# Fitting a nanobody to a DUF2835 protein

The surface this nanobody covers is a largely helical patch, edged by loops, on a DUF2835 domain-containing protein from Gammaproteobacteria.

Target sequence: MSSGQSFLIVDISISAEELIKLYRGSANQVRATARDGRVVRFPARILQPFVTRSGVQGSFRIIFDGHHKFQKIERL

Starting nanobody: QLQLVESGGGLVQAGGSMRLSCAASGSISYALIGWHRQAPGKQRELVAAIFFGATKYDDSVKGRFTISRDNTKNTVYLQMNSLKVEDTAVYYCARKEGVFNPENYWGQGTQVTVSS

Backbone model:
Amino acid sequence: MSSGQSFLIVDISISAEELIKLYRGSANQVRATARDGRVVRFPARILQPFVTRSGVQGSFRIIFDGHHKFQKIERL
Amino acid sequence: QLQLVESGGGLVQAGGSMRLSCAASGSISYALIGWHRQAPGKQRELVAAIFFGATKYDDSVKGRFTISRDNTKNTVYLQMNSLKVEDTAVYYCARKEGVFNPENYWGQGTQVTVSS
């Protein structure tokens, strides 16, 4: 972890039925509680590479820069 | 380039049935696909959507319309039963490239006219 970067680990479980609700397009953020208890919000589009027939399932590391801007998401 | 072609529209008596088809030029296996309709003087509205095994219906069509897909034919269907005059509209097929993408690819539309 370089100086000025931080990260959170979130466990995501969004079913295909929950994803289809986005078709009308009003909710474009994901709200999650990180394992350390902090609540995070991030653009739902960040999860697009991880979408399957099961929706989005897994644990993810979300990396922010020194200005708290989203930098990267990776599957654990 | 993805193309969507609707078919199956026409004139039908109230109480009747009709099936619309939306043929895609490419795979629909991971696509979020919806049927929309636009009546004269109104905004285009979602009627039904399908994503893998999940479906969503507008309240006005629940129990009367069924959306389904055949991935081997790259086709989505809308079975419309117990049709009412208020179902009269141009019906459009739409596909999202990714489930979180705000943009849709649209077909050309097919007219459905329900007579009393």

One side of the patch runs from target Ala16 to Ala27, the other from Ala44 to Val56. Numbering is sequential along each chain and follows no antibody scheme. The structures here are modeled, so every binding effect is a prediction rather than a measurement. Each round makes substitutions in the template, the best design so far.

## Round 1

Q: I33E and F51P replace binder Ile33, which grazes target Tyr23, and binder Phe51, which rests against target Ala16, Leu19, Ile20 and Val51. Could you tell me whether affinity improves?

A: No, predicted affinity drops sharply, and the variant cannot be placed reliably on the target. Proline may disrupt a hydrophobic contact in CDR2, or glutamate may disturb the nanobody's fold.

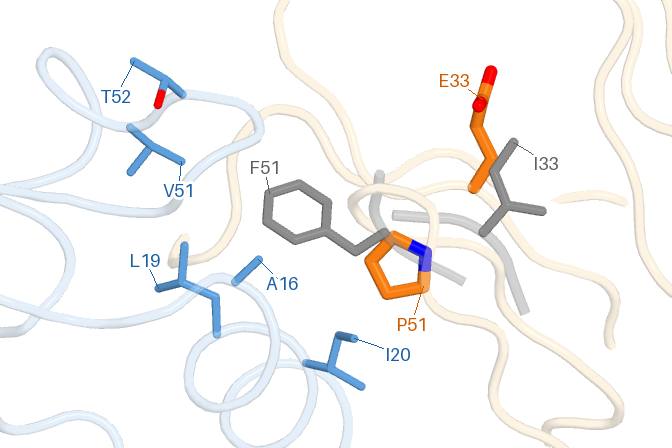
F51P and I33E with target Ala16, Leu19, Ile20 and Val51, showing old side chains in gray, new ones in orange and target residues in blue. Only one of the repeated predictions is pictured each time, with dashes for its possible hydrogen bonds; the text counts only contacts that most of the models share.

## Round 2

Q: F51Y adds a hydroxyl to that same binder ring, and G98R replaces binder Gly98, which brushes target Gln48. Does binding go up, down or stay flat?

A: Down, in the prediction, with no dependable binding geometry. The hydroxyl may suit its nonpolar surroundings poorly, or arginine may restrict the CDR3 loop.

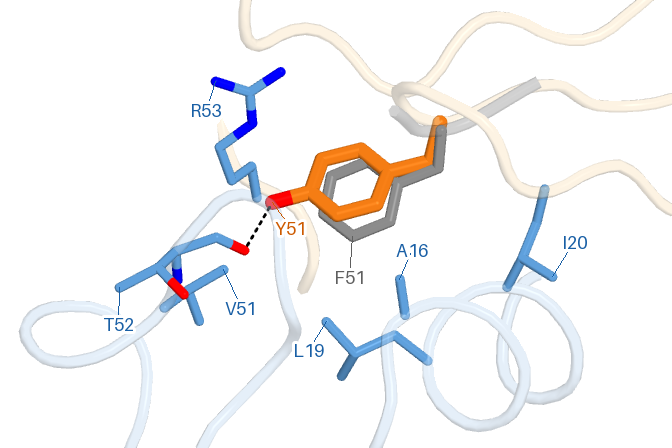
F51Y with target Ala16, Leu19, Ile20 and Val51.

## Round 3

Q: Binder Leu32 contacts target Ile20 and Tyr23, binder Gly34 hydrogen-bonds to that tyrosine through its backbone, and binder Ile50 skims target Ile20. Binder Phe100 nestles among target Leu19, Leu22, Ala44, Leu47 and their neighbors, its backbone bonded to target Gln48. How does binding shift, if at all, with L32Y, G34L, I50L and F100P?

A: It is predicted to shift far downward, and no credible complex emerges. Losing the well-surrounded ring is a plausible cause, but so is crowding near target Tyr23.

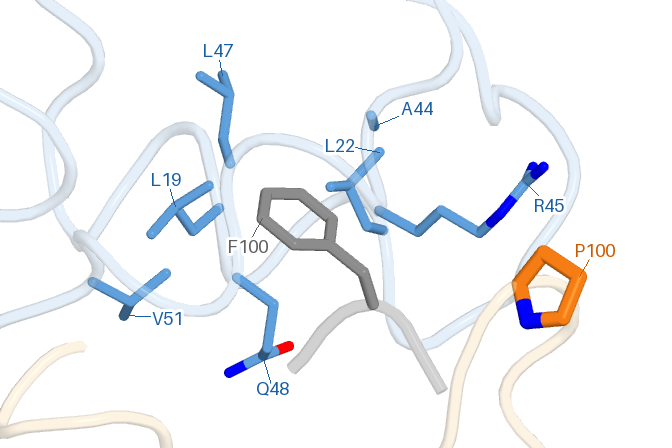
F100P, overlaid on the earlier design's pose, with target Leu19, Leu22, Ala44, Leu47 and Gln48.

## Round 4

Q: N104F replaces binder Asn104, a CDR3 residue that only just reaches target Tyr23. What consequence do you predict for target engagement?

A: Stronger engagement is predicted. Binder Phe104 lies against target Tyr23, probably covering its ring better than a small polar amide can. Binder Lys96 gains hydrogen bonds to the backbone of target Leu22 and Gly25, and binder Pro102 meets target Ser26, although binder Val99 and Phe100 leave target Val51. This variant becomes the template.

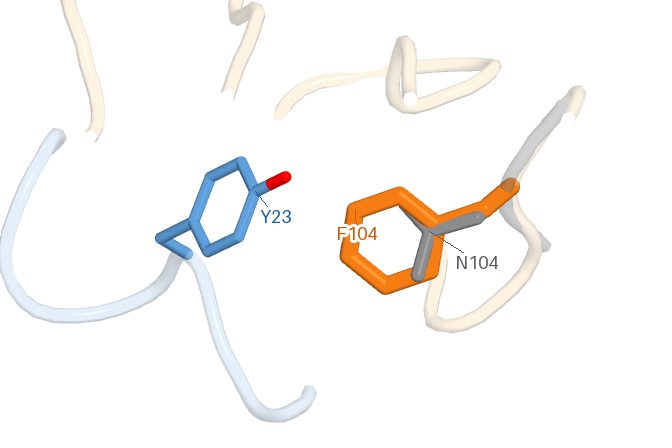
N104F beside target Tyr23.

## Round 5

Q: N101D and F104L replace binder Asn101, which grazes target Arg45, and binder Phe104, on target Tyr23. Claim: this variant binds better than the template. Agree or disagree?

A: Disagree; predicted binding is about equal, so the template stays. Binder Leu104 still covers target Tyr23, binder Asp101 has no lasting partner, and binder Pro102 loses target Ser26. A sizable hydrophobic side chain at 104 may suffice without being aromatic.

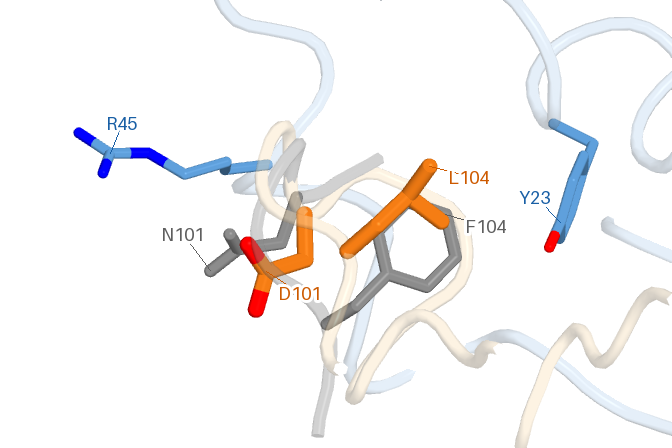
F104L and N101D with target Tyr23 and Arg45.

## Round 6

Q: Binder Val99 touches target Leu19 and makes a backbone hydrogen bond to target Gln48, while binder Pro102 rests on target Ser26. Would you say V99W with P102A improves affinity?

A: No, computed affinity drops. Binder Trp99 keeps the bond and contacts target Leu19, Gln48 and Val51, but binder Ala102 hardly reaches the target, and binder Phe51 loses target Leu19 and Ile20. Tryptophan may displace that neighboring ring, or removing proline may loosen the loop.

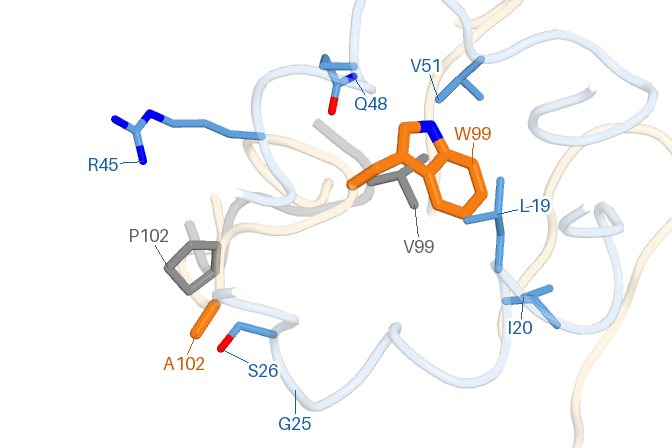
V99W and P102A with target Leu19, Ser26, Gln48 and Val51.

## Round 7

Q: Y30N and I33M change CDR1, where binder Tyr30 leans on target Thr52 and binder Ile33 skims target Tyr23. Up, down or flat for binding?

A: Flat, by prediction, and neither is kept. Binder Asn30 finds no steady partner, and binder Met33 remains marginal. Binder Phe100 trades contact with target Arg45 for a backbone hydrogen bond with target Ala27, while binder Gly34 loses its bond to target Tyr23. Gains and losses may cancel.

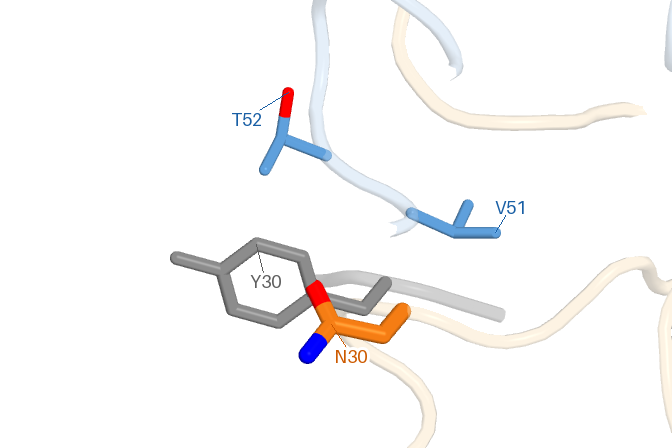
Y30N with target Val51 and Thr52.

## Round 8

Q: Y30S and F52L remove two binder rings: Tyr30, against target Thr52, and Phe52, against target Thr52 and Arg53. Can you tell how binding shifts, if at all?

A: It shifts downward in the model. Binder Ser30 makes no persistent contact, and binder Leu52 touches target Ala16 and Arg53. Neither now covers target Thr52, which may explain the decline.

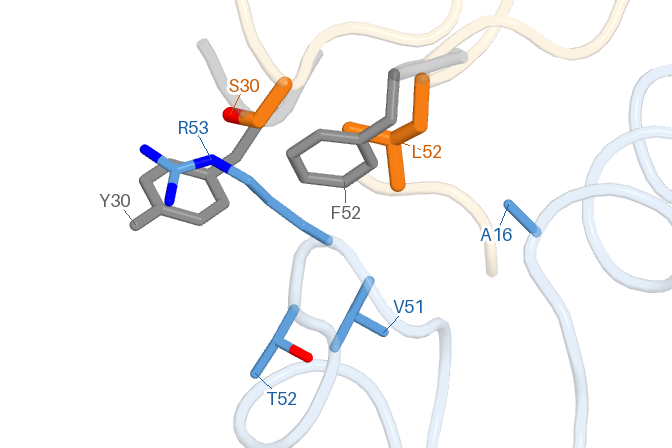
F52L and Y30S with target Ala16, Val51, Thr52 and Arg53.

## Round 9

Q: Binder Ile33 and Ala94 brush target Tyr23, while binder Lys96 and Phe104 press against it. The lysine also hydrogen-bonds to the backbone of target Leu22, Tyr23 and Gly25. What do you predict for engagement with I33M, A94M, K96I and F104V?

A: Much weaker engagement is expected, with no trustworthy placement. Isoleucine's side chain cannot donate lysine's hydrogen bonds, a likely cost, though the smaller valine or bulkier Met94 in the binder could contribute.

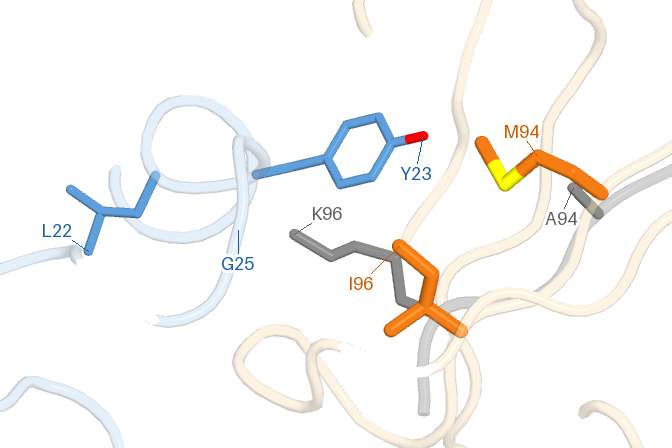
K96I and A94M with target Leu22, Tyr23 and Gly25.

## Round 10

Q: Binder Thr55 grazes target Ile20, binder Val99 meets target Leu19 and Gln48, binder Phe100 sits between the target's helices, and binder Phe104 covers target Tyr23. Claim: T55F, V99M, F100Q and F104V together beat the template. Agree or disagree?

A: Disagree; predicted binding is far worse, and the geometry is uncertain. Polar glutamine probably suits the leucine-rich site poorly, but its effect cannot be separated from the others.

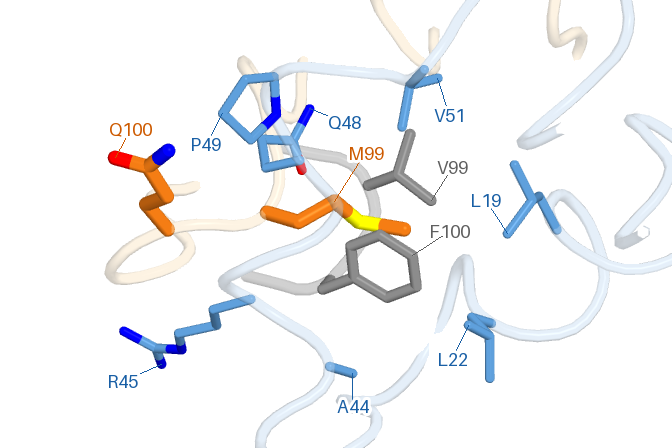
F100Q and V99M, overlaid on the earlier design's pose, with target Leu19, Leu22, Ala44 and Gln48.

## Round 11

Q: I33M alone replaces binder Ile33, at the fringe of target Tyr23. Could you say whether affinity improves?

A: No, predicted affinity is steady, and the template stands. Binder Met33 still only grazes the tyrosine, which may be why it matters little. Binder Phe100 gains a backbone bond with target Ala27 but leaves target Gln48, and binder Lys96 loses its bond to target Tyr23.

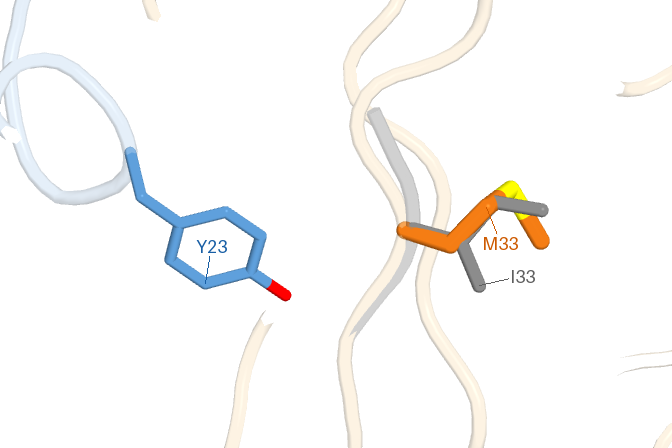
I33M beside target Tyr23.

## Round 12

Q: Y30N and F52A replace binder Tyr30, on target Thr52, and binder Phe52, on target Thr52 and Arg53. Is binding up, down or flat?

A: Up, by prediction, making this the new template. Binder Asn30 hydrogen-bonds to the backbone of target Val51 and touches target Thr52, while binder Ala52 meets target Arg53. Binder Phe100 gains the backbone bond with target Ala27 and leaves target Arg45 and Gln48. Since the same asparagine finds no partner in round 7, the small alanine may give it room to approach.

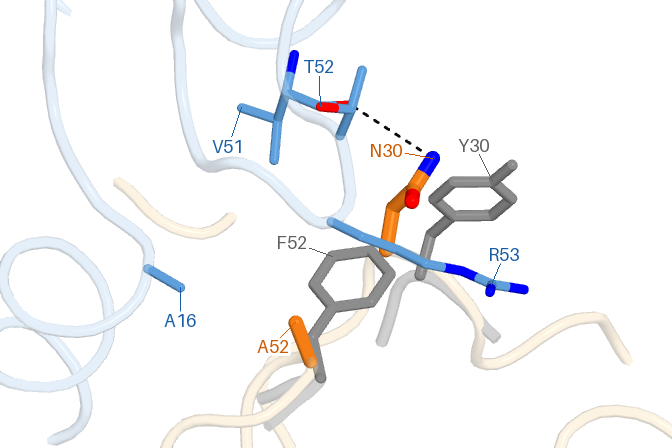
Y30N and F52A with target Ala16, Val51, Thr52 and Arg53.

## Round 13

Q: Binder Ile33 skims target Tyr23, to which the backbone of binder Gly34 bonds. Binder Ala54 fits against target Ala16, Glu17 and Ile20, and binder Thr55 brushes that isoleucine. How, if at all, do I33L, G34I, A54Y and T55V shift binding?

A: Modeled binding shifts steeply downward, without a reliable complex. Binder positions 34 and 54 may lack room for large side chains, though neither is tested alone.

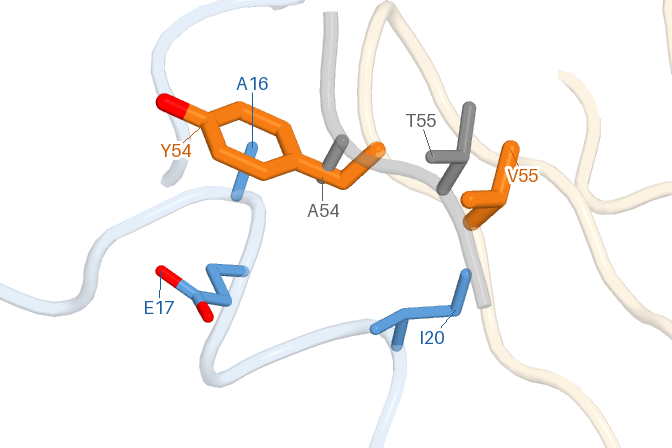
A54Y and T55V with target Ala16, Glu17 and Ile20.

## Round 14

Q: Binder Ala49 contacts target Ile20 and Tyr23. Binder Phe51 and Phe100 both meet target Leu19 and its hydrophobic neighbors, and binder Phe104 covers target Tyr23. What consequence do A49K, F51H, F100Y and F104V have for engagement?

A: Far weaker engagement is predicted, and no convincing arrangement appears. Adding charge and polarity across a nonpolar surface is probably costly, because those groups must shed water to be buried.

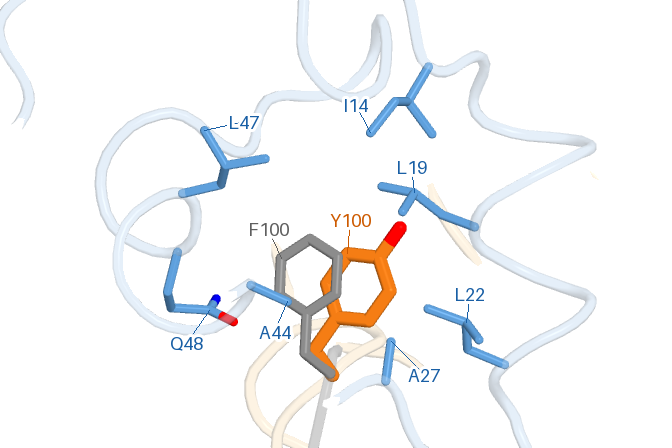
F100Y, overlaid on the earlier design's pose, with target Leu19, Leu22, Ala27, Ala44 and Leu47.

## Round 15

Q: F104G removes the binder ring lying against target Tyr23. Claim: this variant is a better binder than the template. Agree or disagree?

A: Disagree; it is predicted to bind far worse. Binder Gly104 has no stable contact, and binder Asn30, Leu32 and Gly34 lose interactions with target Thr52, Ile20 and Tyr23, respectively. New contacts from binder Lys56 and Phe100 do not compensate. Glycine probably both uncovers the tyrosine and makes CDR3 more flexible.

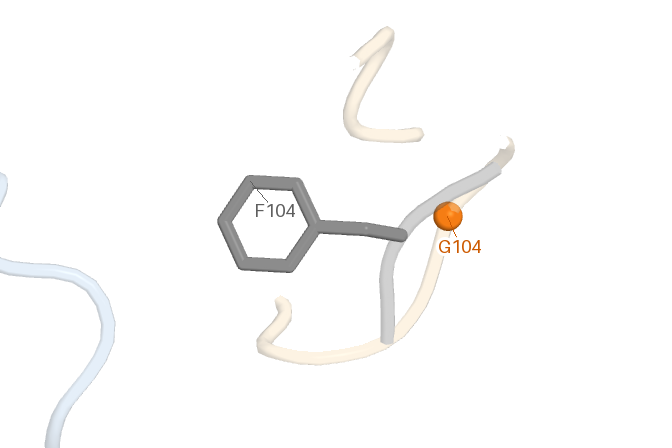
F104G, with the old binder superimposed on the new pose.

## Round 16

Q: Binder Ile33 grazes target Tyr23, binder Gly53 has no steady partner, binder Lys56 rests on target Ile20, and binder Asn101 brushes target Gly25 and Ser26. Could you tell me whether I33M, G53E, K56R and N101D improve affinity?

A: Yes, predicted affinity improves, and all are kept. Binder Glu53 forms a salt bridge with target Arg53. Binder Arg56 forms another with target Glu17 and still touches target Ile20, though it approaches the like charge of target Lys21. Binder Met33 and Asp101 remain peripheral, while binder Gly34 loses its bond to target Tyr23 and binder Val99 leaves target Leu19. The salt bridges are the likeliest explanation, but neither is tested alone.

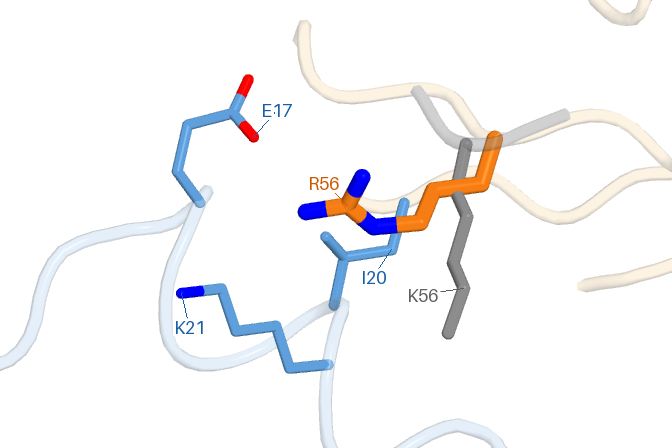
K56R with target Glu17, Ile20 and Lys21.

## What this target wants

The best design comes from round 16 and carries Y30N, I33M, F52A, G53E, K56R, N101D and N104F. It is predicted to bind far better than the start, with moderate confidence in the modeled interface.

Final nanobody: QLQLVESGGGLVQAGGSMRLSCAASGSISNALMGWHRQAPGKQRELVAAIFAEATRYDDSVKGRFTISRDNTKNTVYLQMNSLKVEDTAVYYCARKEGVFDPEFYWGQGTQVTVSS

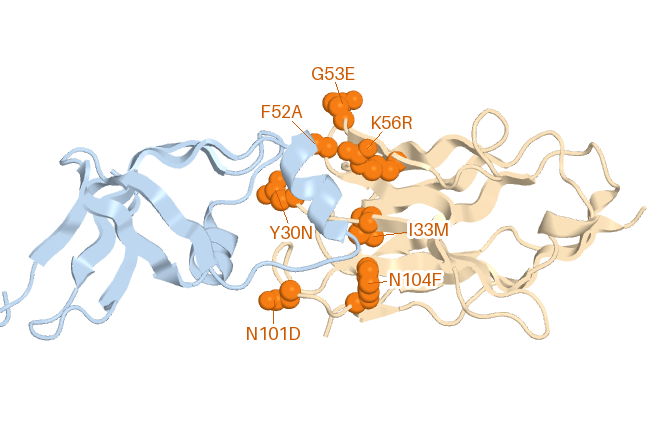
The final complex, with the target pale blue, the binder pale orange and side chains that differ from the start as orange spheres.

The predictions favor a hydrophobic center, with binder Phe51 against target Ala16, Leu19, Ile20 and Val51, and binder Phe100 among target Leu19, Leu22, Ala44 and Leu47. They also favor enclosing target Tyr23 with binder Leu32, His36, Leu46, Ala49 and a large hydrophobic residue at 104, either phenylalanine or apparently leucine. Beside it, binder Lys96 supplies hydrogen bonds to the target's backbone.

At the rim, they favor binder Asn30 paired with a small Ala52, and complementary charges: binder Glu53 facing target Arg53, and binder Arg56 facing target Glu17.

The clearest thing to avoid is glycine at binder position 104. Combined substitutions also argue, less directly, against proline or more polar side chains at binder positions 51 and 100, against bulk at 34, 49 and 54, and against giving up the lysine at 96.